The target is a Spo0E family sporulation regulatory protein-aspartic acid phosphatase from Eubacteriales.

Target sequence (residues cited without a prefix): MSKELMYIIITKMHLRLNDLIEKNDFNLLNEKVLHYSQRLDKVLSLYDRVVQRDKSYAFSLSHLNKAAKCN

Starting antibody Fv (heavy chain H: and light chain L:, each numbered sequentially): VH: EVQLVQSGAEVKKPGSSVKVSCKASGGIFTLAAFSWVRQAPGQGLEWMGAIDPIDGTTNYAQKFQGRVTITADESTSTAYMELSSLRSEDTAVYYCARSSEETPDLLYWGQGTLVTVSS VL: NFMLTQPHSVSESPGKTVTISCTRSSGSINSLFVQWYQQRPGSAPTTVIYEDDERLSGVPDRFSGSIDSSSNSASLTISGLKTEDEADYYCQSSSSSGNVKVFGGGTKLTVL

In silico complex, binder last:
């Protein structure tokens, strides 16, 4: 799954959520706002997990490359 | 472009089960929600249930609770609906429908799968 | 749970405007979004309107959706009617949790 595409989707979702909040008089307890926010939270959680895996993978590759050069 | 292609028509006997597939292409399968909706001959649309592939959460209409099982296979980008203990009243066209990645609303529809239950 | 009530049929002449209503029986029509679907004879449904008033890409701008809180209803308005608009139209909303979807009974639009 592409991190770049997920970031674009998350950005669009944030913009839409802000629009919903504004259209509903900044009532964060409005059911449309809550439902949409819960969906965004799931996508953000997946994105964070993907980002953490990539950081761990890059860190591991860096250590392997450093070890290979010591030969 | 999002496309949903469903498995072919099936003829089933009362008491058996049917499993209909819905292969999704385009977009990000994991981020969408998938619903199953049926339509008996000459009748309206009836929501059966849904799945969120992102965490596997399912919700079923009370009428189908206990008879319907909805699953998703991320590796094949395919959603499934299995309906058990079939009876003649289950004769219908079964549709899958998919949300976008950004909203939970049902936006894209499969072509439908006719399931005929007859003795 | 709630019901969404639509007229069974509506008819109007080409070039005219029709409005199809969708009235929610309990709870507010504003609690969650309303969608509208078109189904031509022998075909799968297609989405016309989502999130109350947003057209799906490719849907002509003569289709519009609206919400009337005072009558607790949603409406699909089709202006400049064409014979190809002859179809069944369904509204759809969700329970207060968003977990259950409810369809209206459908409206047969005849273009005479």

Every structure and binding outcome here is a prediction, and nothing has been measured.

## Design 1

Problem: H:Ile28 rests against Met1 and Leu5, L:Ser31 grazes Glu31 and Lys32, and L:Phe33 lies against Leu20 and Lys32. What do H:I28D, L:S31R and L:F33D do?

Solution: The modelled interaction gets much weaker, and the starting sequence remains the working design. No reliable pose emerges. Two charged aspartates probably suit these nonpolar contacts poorly, though the arginine may also contribute.

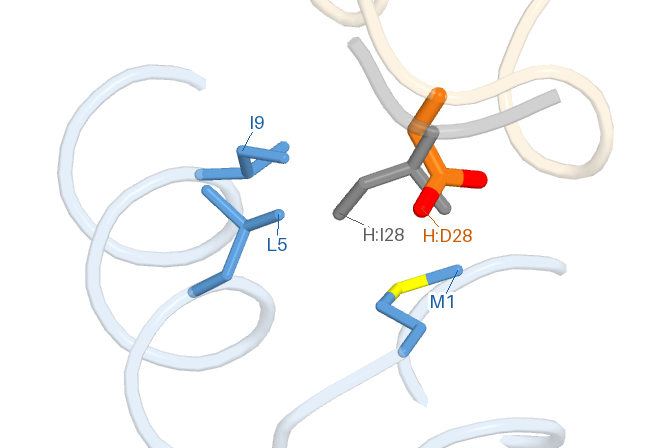
H:I28D beside Met1, Leu5 and Ile9, with the old side chain gray, the new one orange and target residues blue. The close-ups each come from a single predicted structure, whose polar contacts are dashed; the text follows the consensus of the predictions, so the two can differ.

## Design 2

Problem: H:I28V and L:F33L shrink the same two hydrophobic residues, while L:E54D shortens a glutamate that brushes Arg16. How does this design compare?

Solution: The edits weaken the modelled interaction and are dropped. H:Val28 touches Met1, Leu5 and Ile9, and salt bridges form from L:Asp54 to Arg16 and from L:Asp53 to Lys23. However, L:Leu33 keeps only Lys32, and losing Leu20 may outweigh those gains.

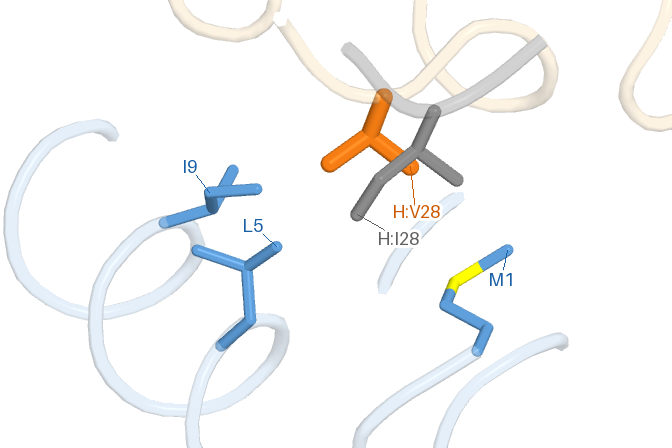
H:I28V with Met1, Leu5 and Ile9.

## Design 3

Problem: L:Glu51 forms a salt bridge with Arg16, and L:Leu56 has no lasting target contact. What follows from L:E51A and L:L56P?

Solution: The modelled interaction gets stronger, and this becomes the working design. L:Ala51 hardly reaches Arg16 and L:Pro56 makes no consistent contact, but H:Thr103 now settles against Arg16. Removing the glutamate may let the arginine fit better against the heavy chain.

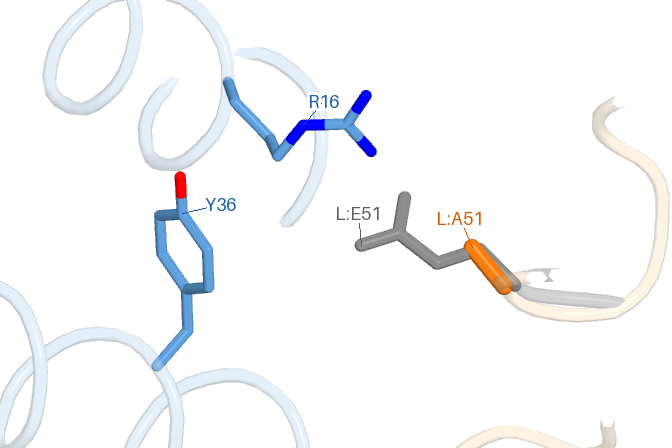
L:E51A with Arg16 and Tyr36.

## Design 4

Problem: L:A51E returns glutamate to the edge of Arg16, and L:V100I enlarges a residue with no regular target contact. Which way does the prediction move?

Solution: It moves toward a weaker modelled interaction, so neither edit stays. The salt bridge returns, but H:Thr103 loses Arg16 and L:Leu32 loses His35. Since L:Ile100 still has no regular contact, this reversal suggests that alanine at L:51 explains the earlier gain.

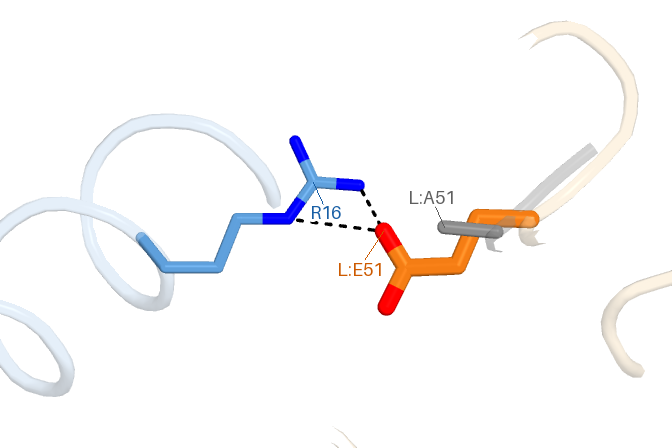
L:A51E beside Arg16.

## Design 5

Problem: H:Ala33 skims Arg39, L:Ser31 skims Glu31 and Lys32, and L:Glu54 now forms a salt bridge with Arg16. What is the effect of H:A33K, L:S31N and L:E54R?

Solution: The modelled interaction is essentially unchanged, and the working design stands. H:Lys33 leans on Arg39, while L:Asn31 contacts Glu31 and makes a backbone-to-backbone hydrogen bond with Lys32. L:Arg54, however, puts positive charge near Arg16, which loses H:Thr103. The gains and the repulsion plausibly cancel.

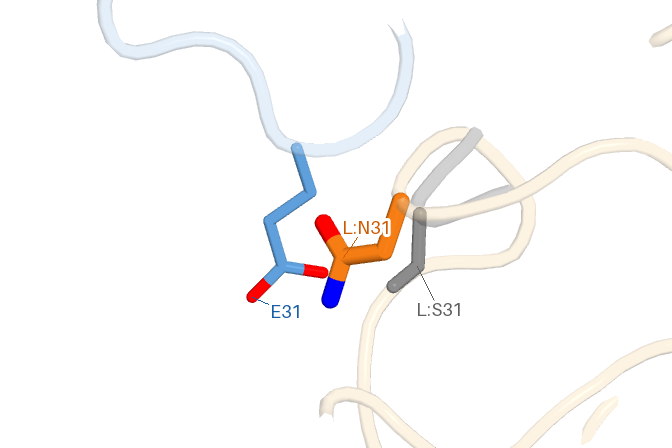
L:S31N beside Glu31.

## Design 6

Problem: H:Leu31 touches Met6, Ile9 and Val43, with a backbone hydrogen bond to Arg39. H:Glu102 pairs with Lys12, touches Met13 and has a backbone hydrogen bond to Tyr36. L:Asp52 pairs with Lys32. How do H:L31F, H:E102Y and L:D52Y fare?

Solution: A far weaker modelled interaction rules them out. The binder cannot be placed with confidence, so its new contacts are unknown. Removing two salt bridges and adding three aromatic rings could cost both attraction and fit.

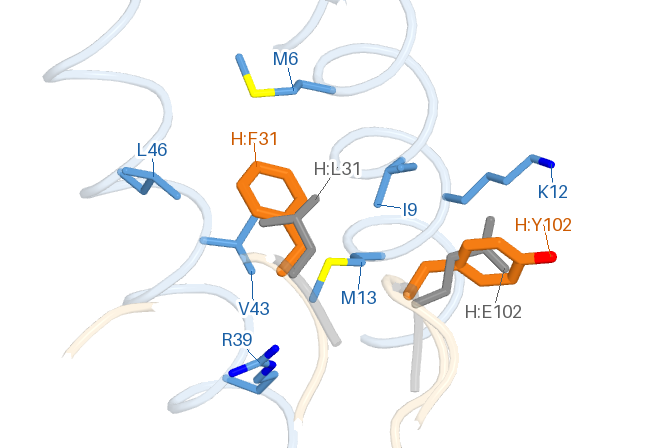
H:L31F and H:E102Y among Met6, Ile9, Lys12, Met13, Arg39 and Val43.

## Design 7

Problem: L:Leu32 sits against Glu31, Lys32 and His35, and L:Glu54 pairs with Arg16. What happens with L:L32Q and L:E54R?

Solution: The modelled interaction weakens, and the pair is set aside. L:Gln32 contacts Glu31 and hydrogen-bonds to its backbone. L:Arg54 finds a salt bridge with Asp19 but lies near both Arg16 and Lys23. Repulsion is a likely cause, although neither edit is tested alone.

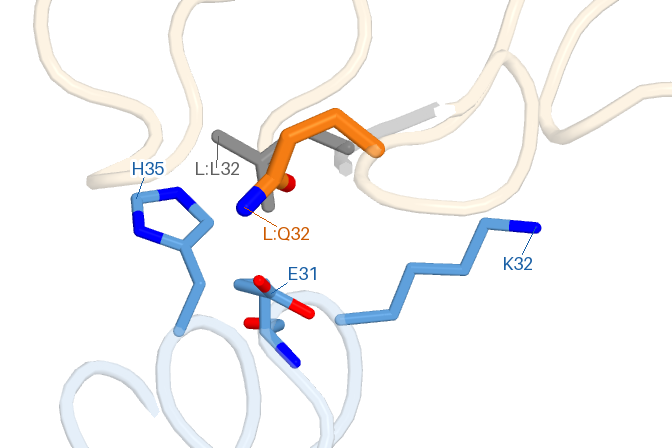
L:L32Q with Glu31, Lys32 and His35.

## Design 8

Problem: H:Thr30 touches Met1 and Leu46, H:Thr103 rests on Arg16, and L:Ser31 just reaches Glu31 and Lys32. What comes of H:T30V, H:T103S and L:S31N?

Solution: Together they give a weaker modelled interaction and are not kept. H:Val30 retains both contacts and L:Asn31 meets Glu31, but H:Ser103 only brushes Arg16, Tyr36 and Arg39. The missing threonine methyl group may matter for packing against Arg16.

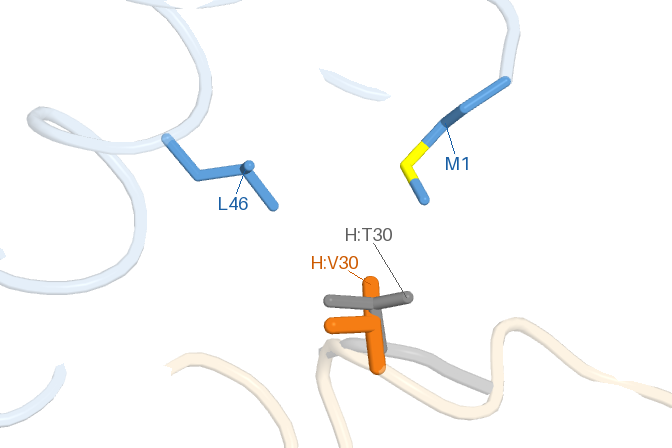
H:T30V with Met1 and Leu46.

## Design 9

Problem: H:Ile54 nestles against Lys42, Val43 and Leu46, and H:Pro104 against His35, Tyr36 and Arg39. How does the interface respond to H:I54H and H:P104W?

Solution: The modelled interaction becomes much weaker, and both edits are discarded. There is no dependable pose to inspect. Histidine is more polar than isoleucine, and tryptophan adds bulk while removing proline's restraint on the loop, so either could spoil the fit.

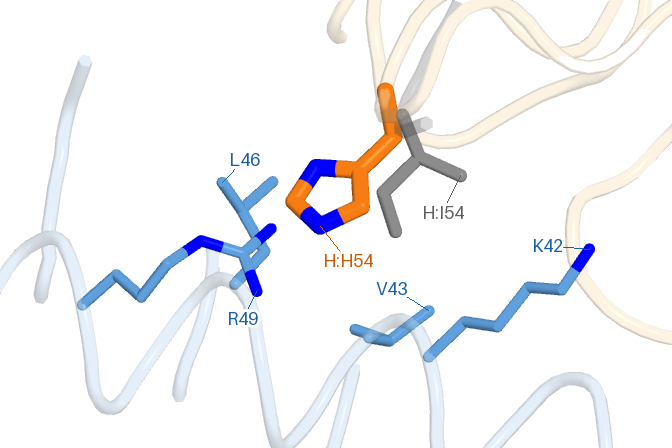
H:I54H laid onto the earlier design's pose, with Lys42, Val43, Leu46 and Arg49.

## Design 10

Problem: H:Ala33 lightly touches Arg39, L:Ser31 lightly touches Glu31 and Lys32, and L:Leu32 lies against Glu31, Lys32 and His35. What do H:A33K, L:S31N and L:L32Q do together?

Solution: They strengthen the modelled interaction, and all three enter the working design. H:Lys33 and L:Asn31 repeat their contacts from Design 5. L:Gln32 hydrogen-bonds to Glu31 and His35, and L:Ser96 gains a backbone hydrogen bond to His35. Designs 5 and 7 contain subsets of these edits alongside L:E54R, which suggests that the arginine masks a benefit there. No single edit can take the credit.

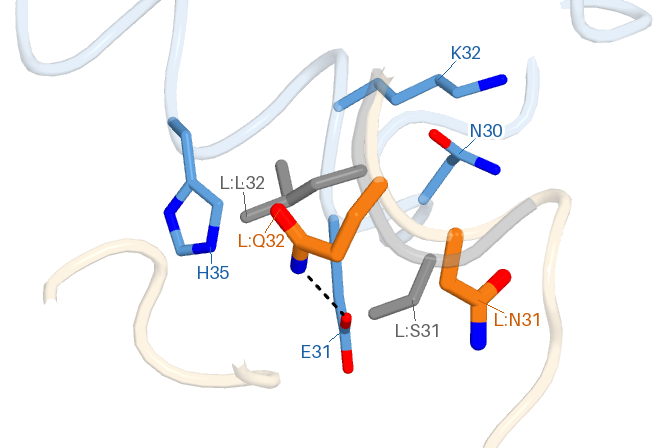
L:L32Q and L:S31N with Asn30, Glu31, Lys32 and His35.

## Design 11

Problem: H:Thr30 touches Met1, H:Leu31 lies against Met6, Ile9 and Val43, and L:Gln32 hydrogen-bonds to Glu31 and His35. Where do H:T30L, H:L31Y and L:Q32Y lead?

Solution: The result is a much weaker modelled interaction, so the working design stays. Both new heavy-chain residues reach Leu46, and H:Tyr31 hydrogen-bonds to the Val43 backbone. L:Tyr32 touches Glu31 but makes neither of glutamine's hydrogen bonds, and L:Ser96 loses its bond to His35. That polar network may be worth more than the added packing.

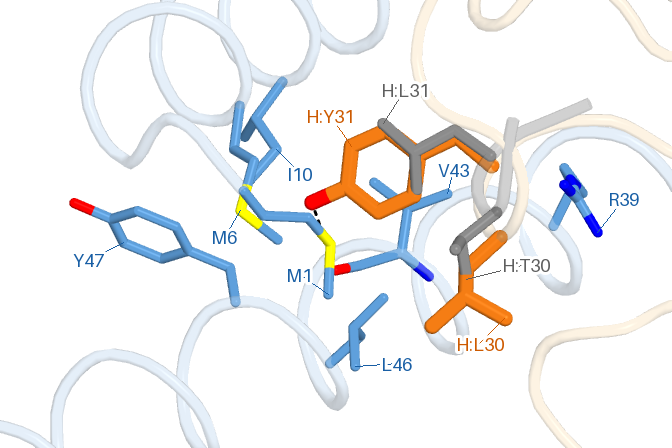
H:L31Y and H:T30L among Met1, Met6, Arg39, Val43 and Leu46.

## Design 12

Problem: H:Asp52 forms salt bridges with Arg39 and Lys42, while H:Ile54 covers Lys42, Val43 and Leu46. What results from H:D52Q and H:I54D?

Solution: The modelled interaction gets weaker, and neither edit is adopted. H:Gln52 only grazes Arg39, and H:Asp54 holds no stable contact. H:Lys33 also loses Arg39, and H:Leu31 loses Ile9. Moving the acid two positions along apparently replaces neither the salt bridges nor the hydrophobic contact.

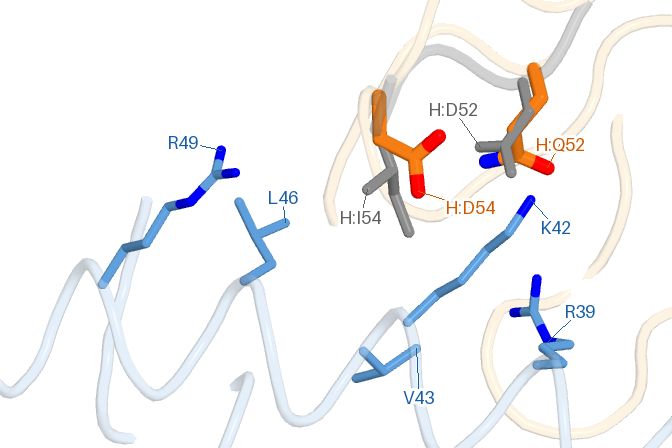
H:I54D and H:D52Q with Arg39, Lys42, Val43, Leu46 and Arg49.

## Design 13

Problem: L:Phe33 contacts Leu20 and Lys32, L:Asp52 pairs with Lys32, and L:Ser97 has a backbone hydrogen bond to His35. How do L:F33W, L:D52Y and L:S97D compare?

Solution: This set weakens the modelled interaction and is left behind. L:Trp33 and L:Asp97 preserve the old contacts, while L:Tyr52 trades the salt bridge for a hydrogen bond and packing with Lys32. His35 loses its bonds to L:Gln32 and L:Ser96. Either the lost charge pair or those bonds could explain the decline.

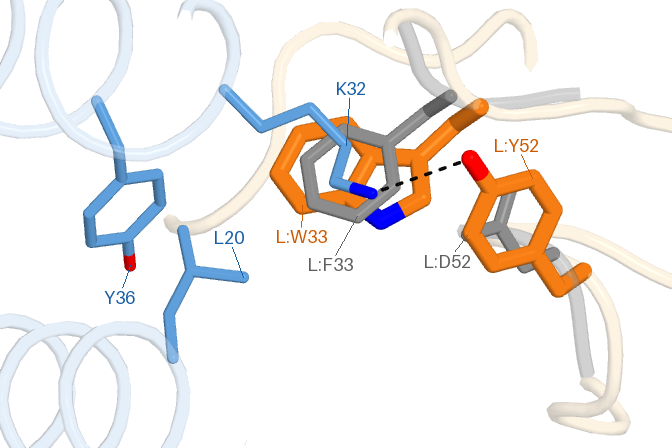
L:F33W and L:D52Y with Leu20, Lys32 and Tyr36.

## Design 14

Problem: H:Asp52 pairs with Arg39 and Lys42, L:Phe33 meets Leu20 and Lys32, and L:Ser97 has its backbone bond to His35. What is predicted for H:D52W, L:F33L and L:S97L?

Solution: The modelled interaction is far weaker, and nothing carries forward. No trustworthy pose is found. Tryptophan cannot replace aspartate's charge beside two basic residues, and L:Leu33 may again miss Leu20, as in Design 2.

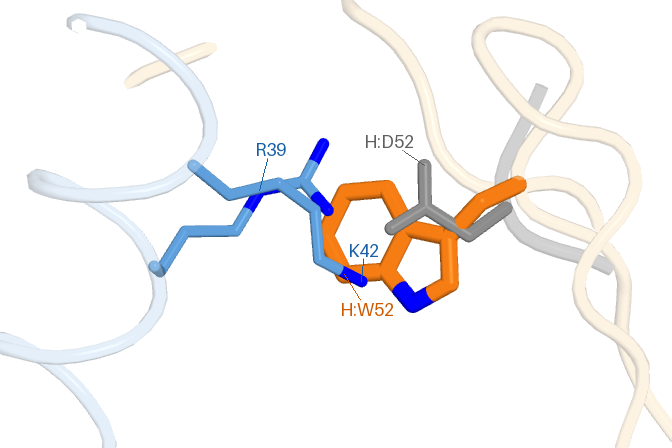
H:D52W laid onto the earlier design's pose, with Arg39 and Lys42.

## Design 15

Problem: H:Ile28 touches Met1, Leu5 and Ile9, L:Asn30 hydrogen-bonds to Lys32, and L:Phe33 spans Leu20 and Lys32. What changes with H:I28W, L:N30Y and L:F33Q?

Solution: The modelled interaction loses strength, leaving the working design in place. H:Trp28 keeps the same partners, though H:Leu31 loses Met6. L:Tyr30 gains Asn24 but retains only the backbone hydrogen bond to Lys32, and L:Gln33 misses Leu20. That last loss echoes Design 2 and may contribute here too.

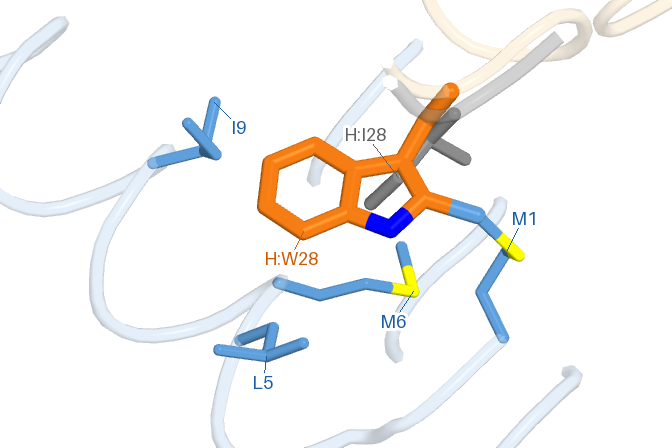
H:I28W with Met1, Leu5, Met6 and Ile9.

## Design 16

Problem: H:Asp52 forms salt bridges with Arg39 and Lys42, H:Asp55 also pairs with Lys42, and L:Phe33 rests on Leu20 and Lys32. How do H:D52Y, H:D55Q and L:F33E turn out?

Solution: They make the modelled interaction much weaker and are rejected. The prediction settles on no convincing pose. Likely causes are the removal of both acids facing Lys42 and the arrival of a charge near nonpolar Leu20.

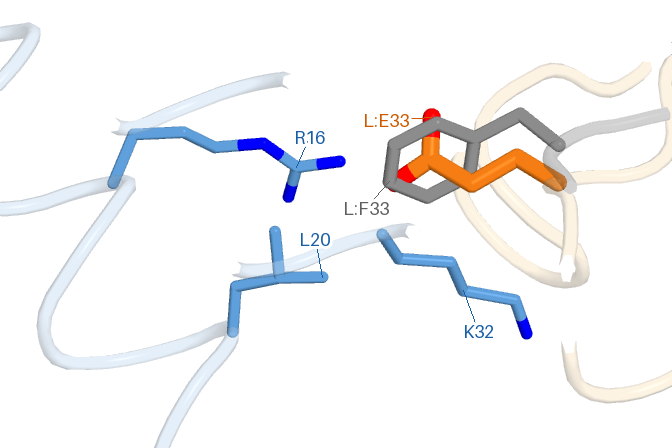
L:F33E with Arg16, Leu20 and Lys32.

## What the predictions favor

Design 10 is the best overall, carrying H:A33K, L:S31N, L:L32Q, L:E51A and L:L56P. Its modelled interaction is much stronger than that of the starting design, and its interface is predicted with moderate confidence.

Final sequence: VH: EVQLVQSGAEVKKPGSSVKVSCKASGGIFTLAKFSWVRQAPGQGLEWMGAIDPIDGTTNYAQKFQGRVTITADESTSTAYMELSSLRSEDTAVYYCARSSEETPDLLYWGQGTLVTVSS VL: NFMLTQPHSVSESPGKTVTISCTRSSGSINNQFVQWYQQRPGSAPTTVIYADDERPSGVPDRFSGSIDSSSNSASLTISGLKTEDEADYYCQSSSSSGNVKVFGGGTKLTVL

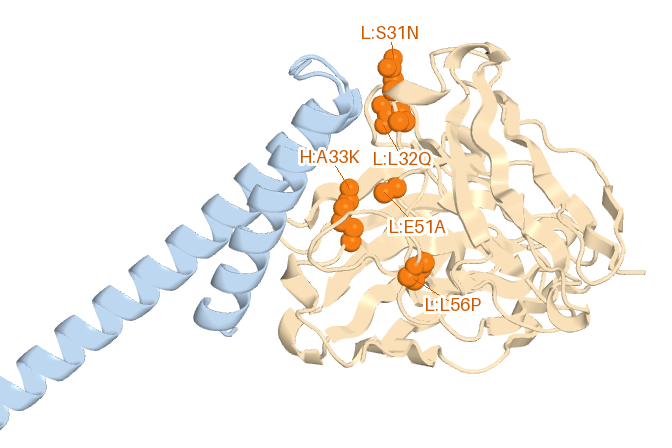
The final complex, with the target pale blue, the binder pale orange and side chains that differ from the start as orange spheres.

The predictions favor acids facing the target's basic residues: H:Asp52 at Arg39 and Lys42, H:Asp55 at Lys42, H:Glu102 at Lys12, L:Asp52 at Lys32, L:Asp53 at Lys23 and L:Glu54 at Arg16. Charge alone is an incomplete guide. Alanine appears preferable to glutamate at L:51, where it accompanies H:Thr103 packing against Arg16, and H:Lys33 is accommodated beside Arg39.

For the nonpolar patches, they favor medium-sized aliphatic residues at H:28, H:31 and H:54, and a phenylalanine at L:33 that reaches Leu20. Around Glu31, Lys32 and His35, they favor the amides L:Asn30, L:Asn31 and L:Gln32, supported by backbone hydrogen bonds at L:Ser96 and L:Ser97.

They disfavor replacing the paired acids with aromatic rings, putting charges at hydrophobic positions, placing arginine at L:54 and adding bulk at H:31 or H:104. Because every design combines edits, these preferences for individual positions remain inferences.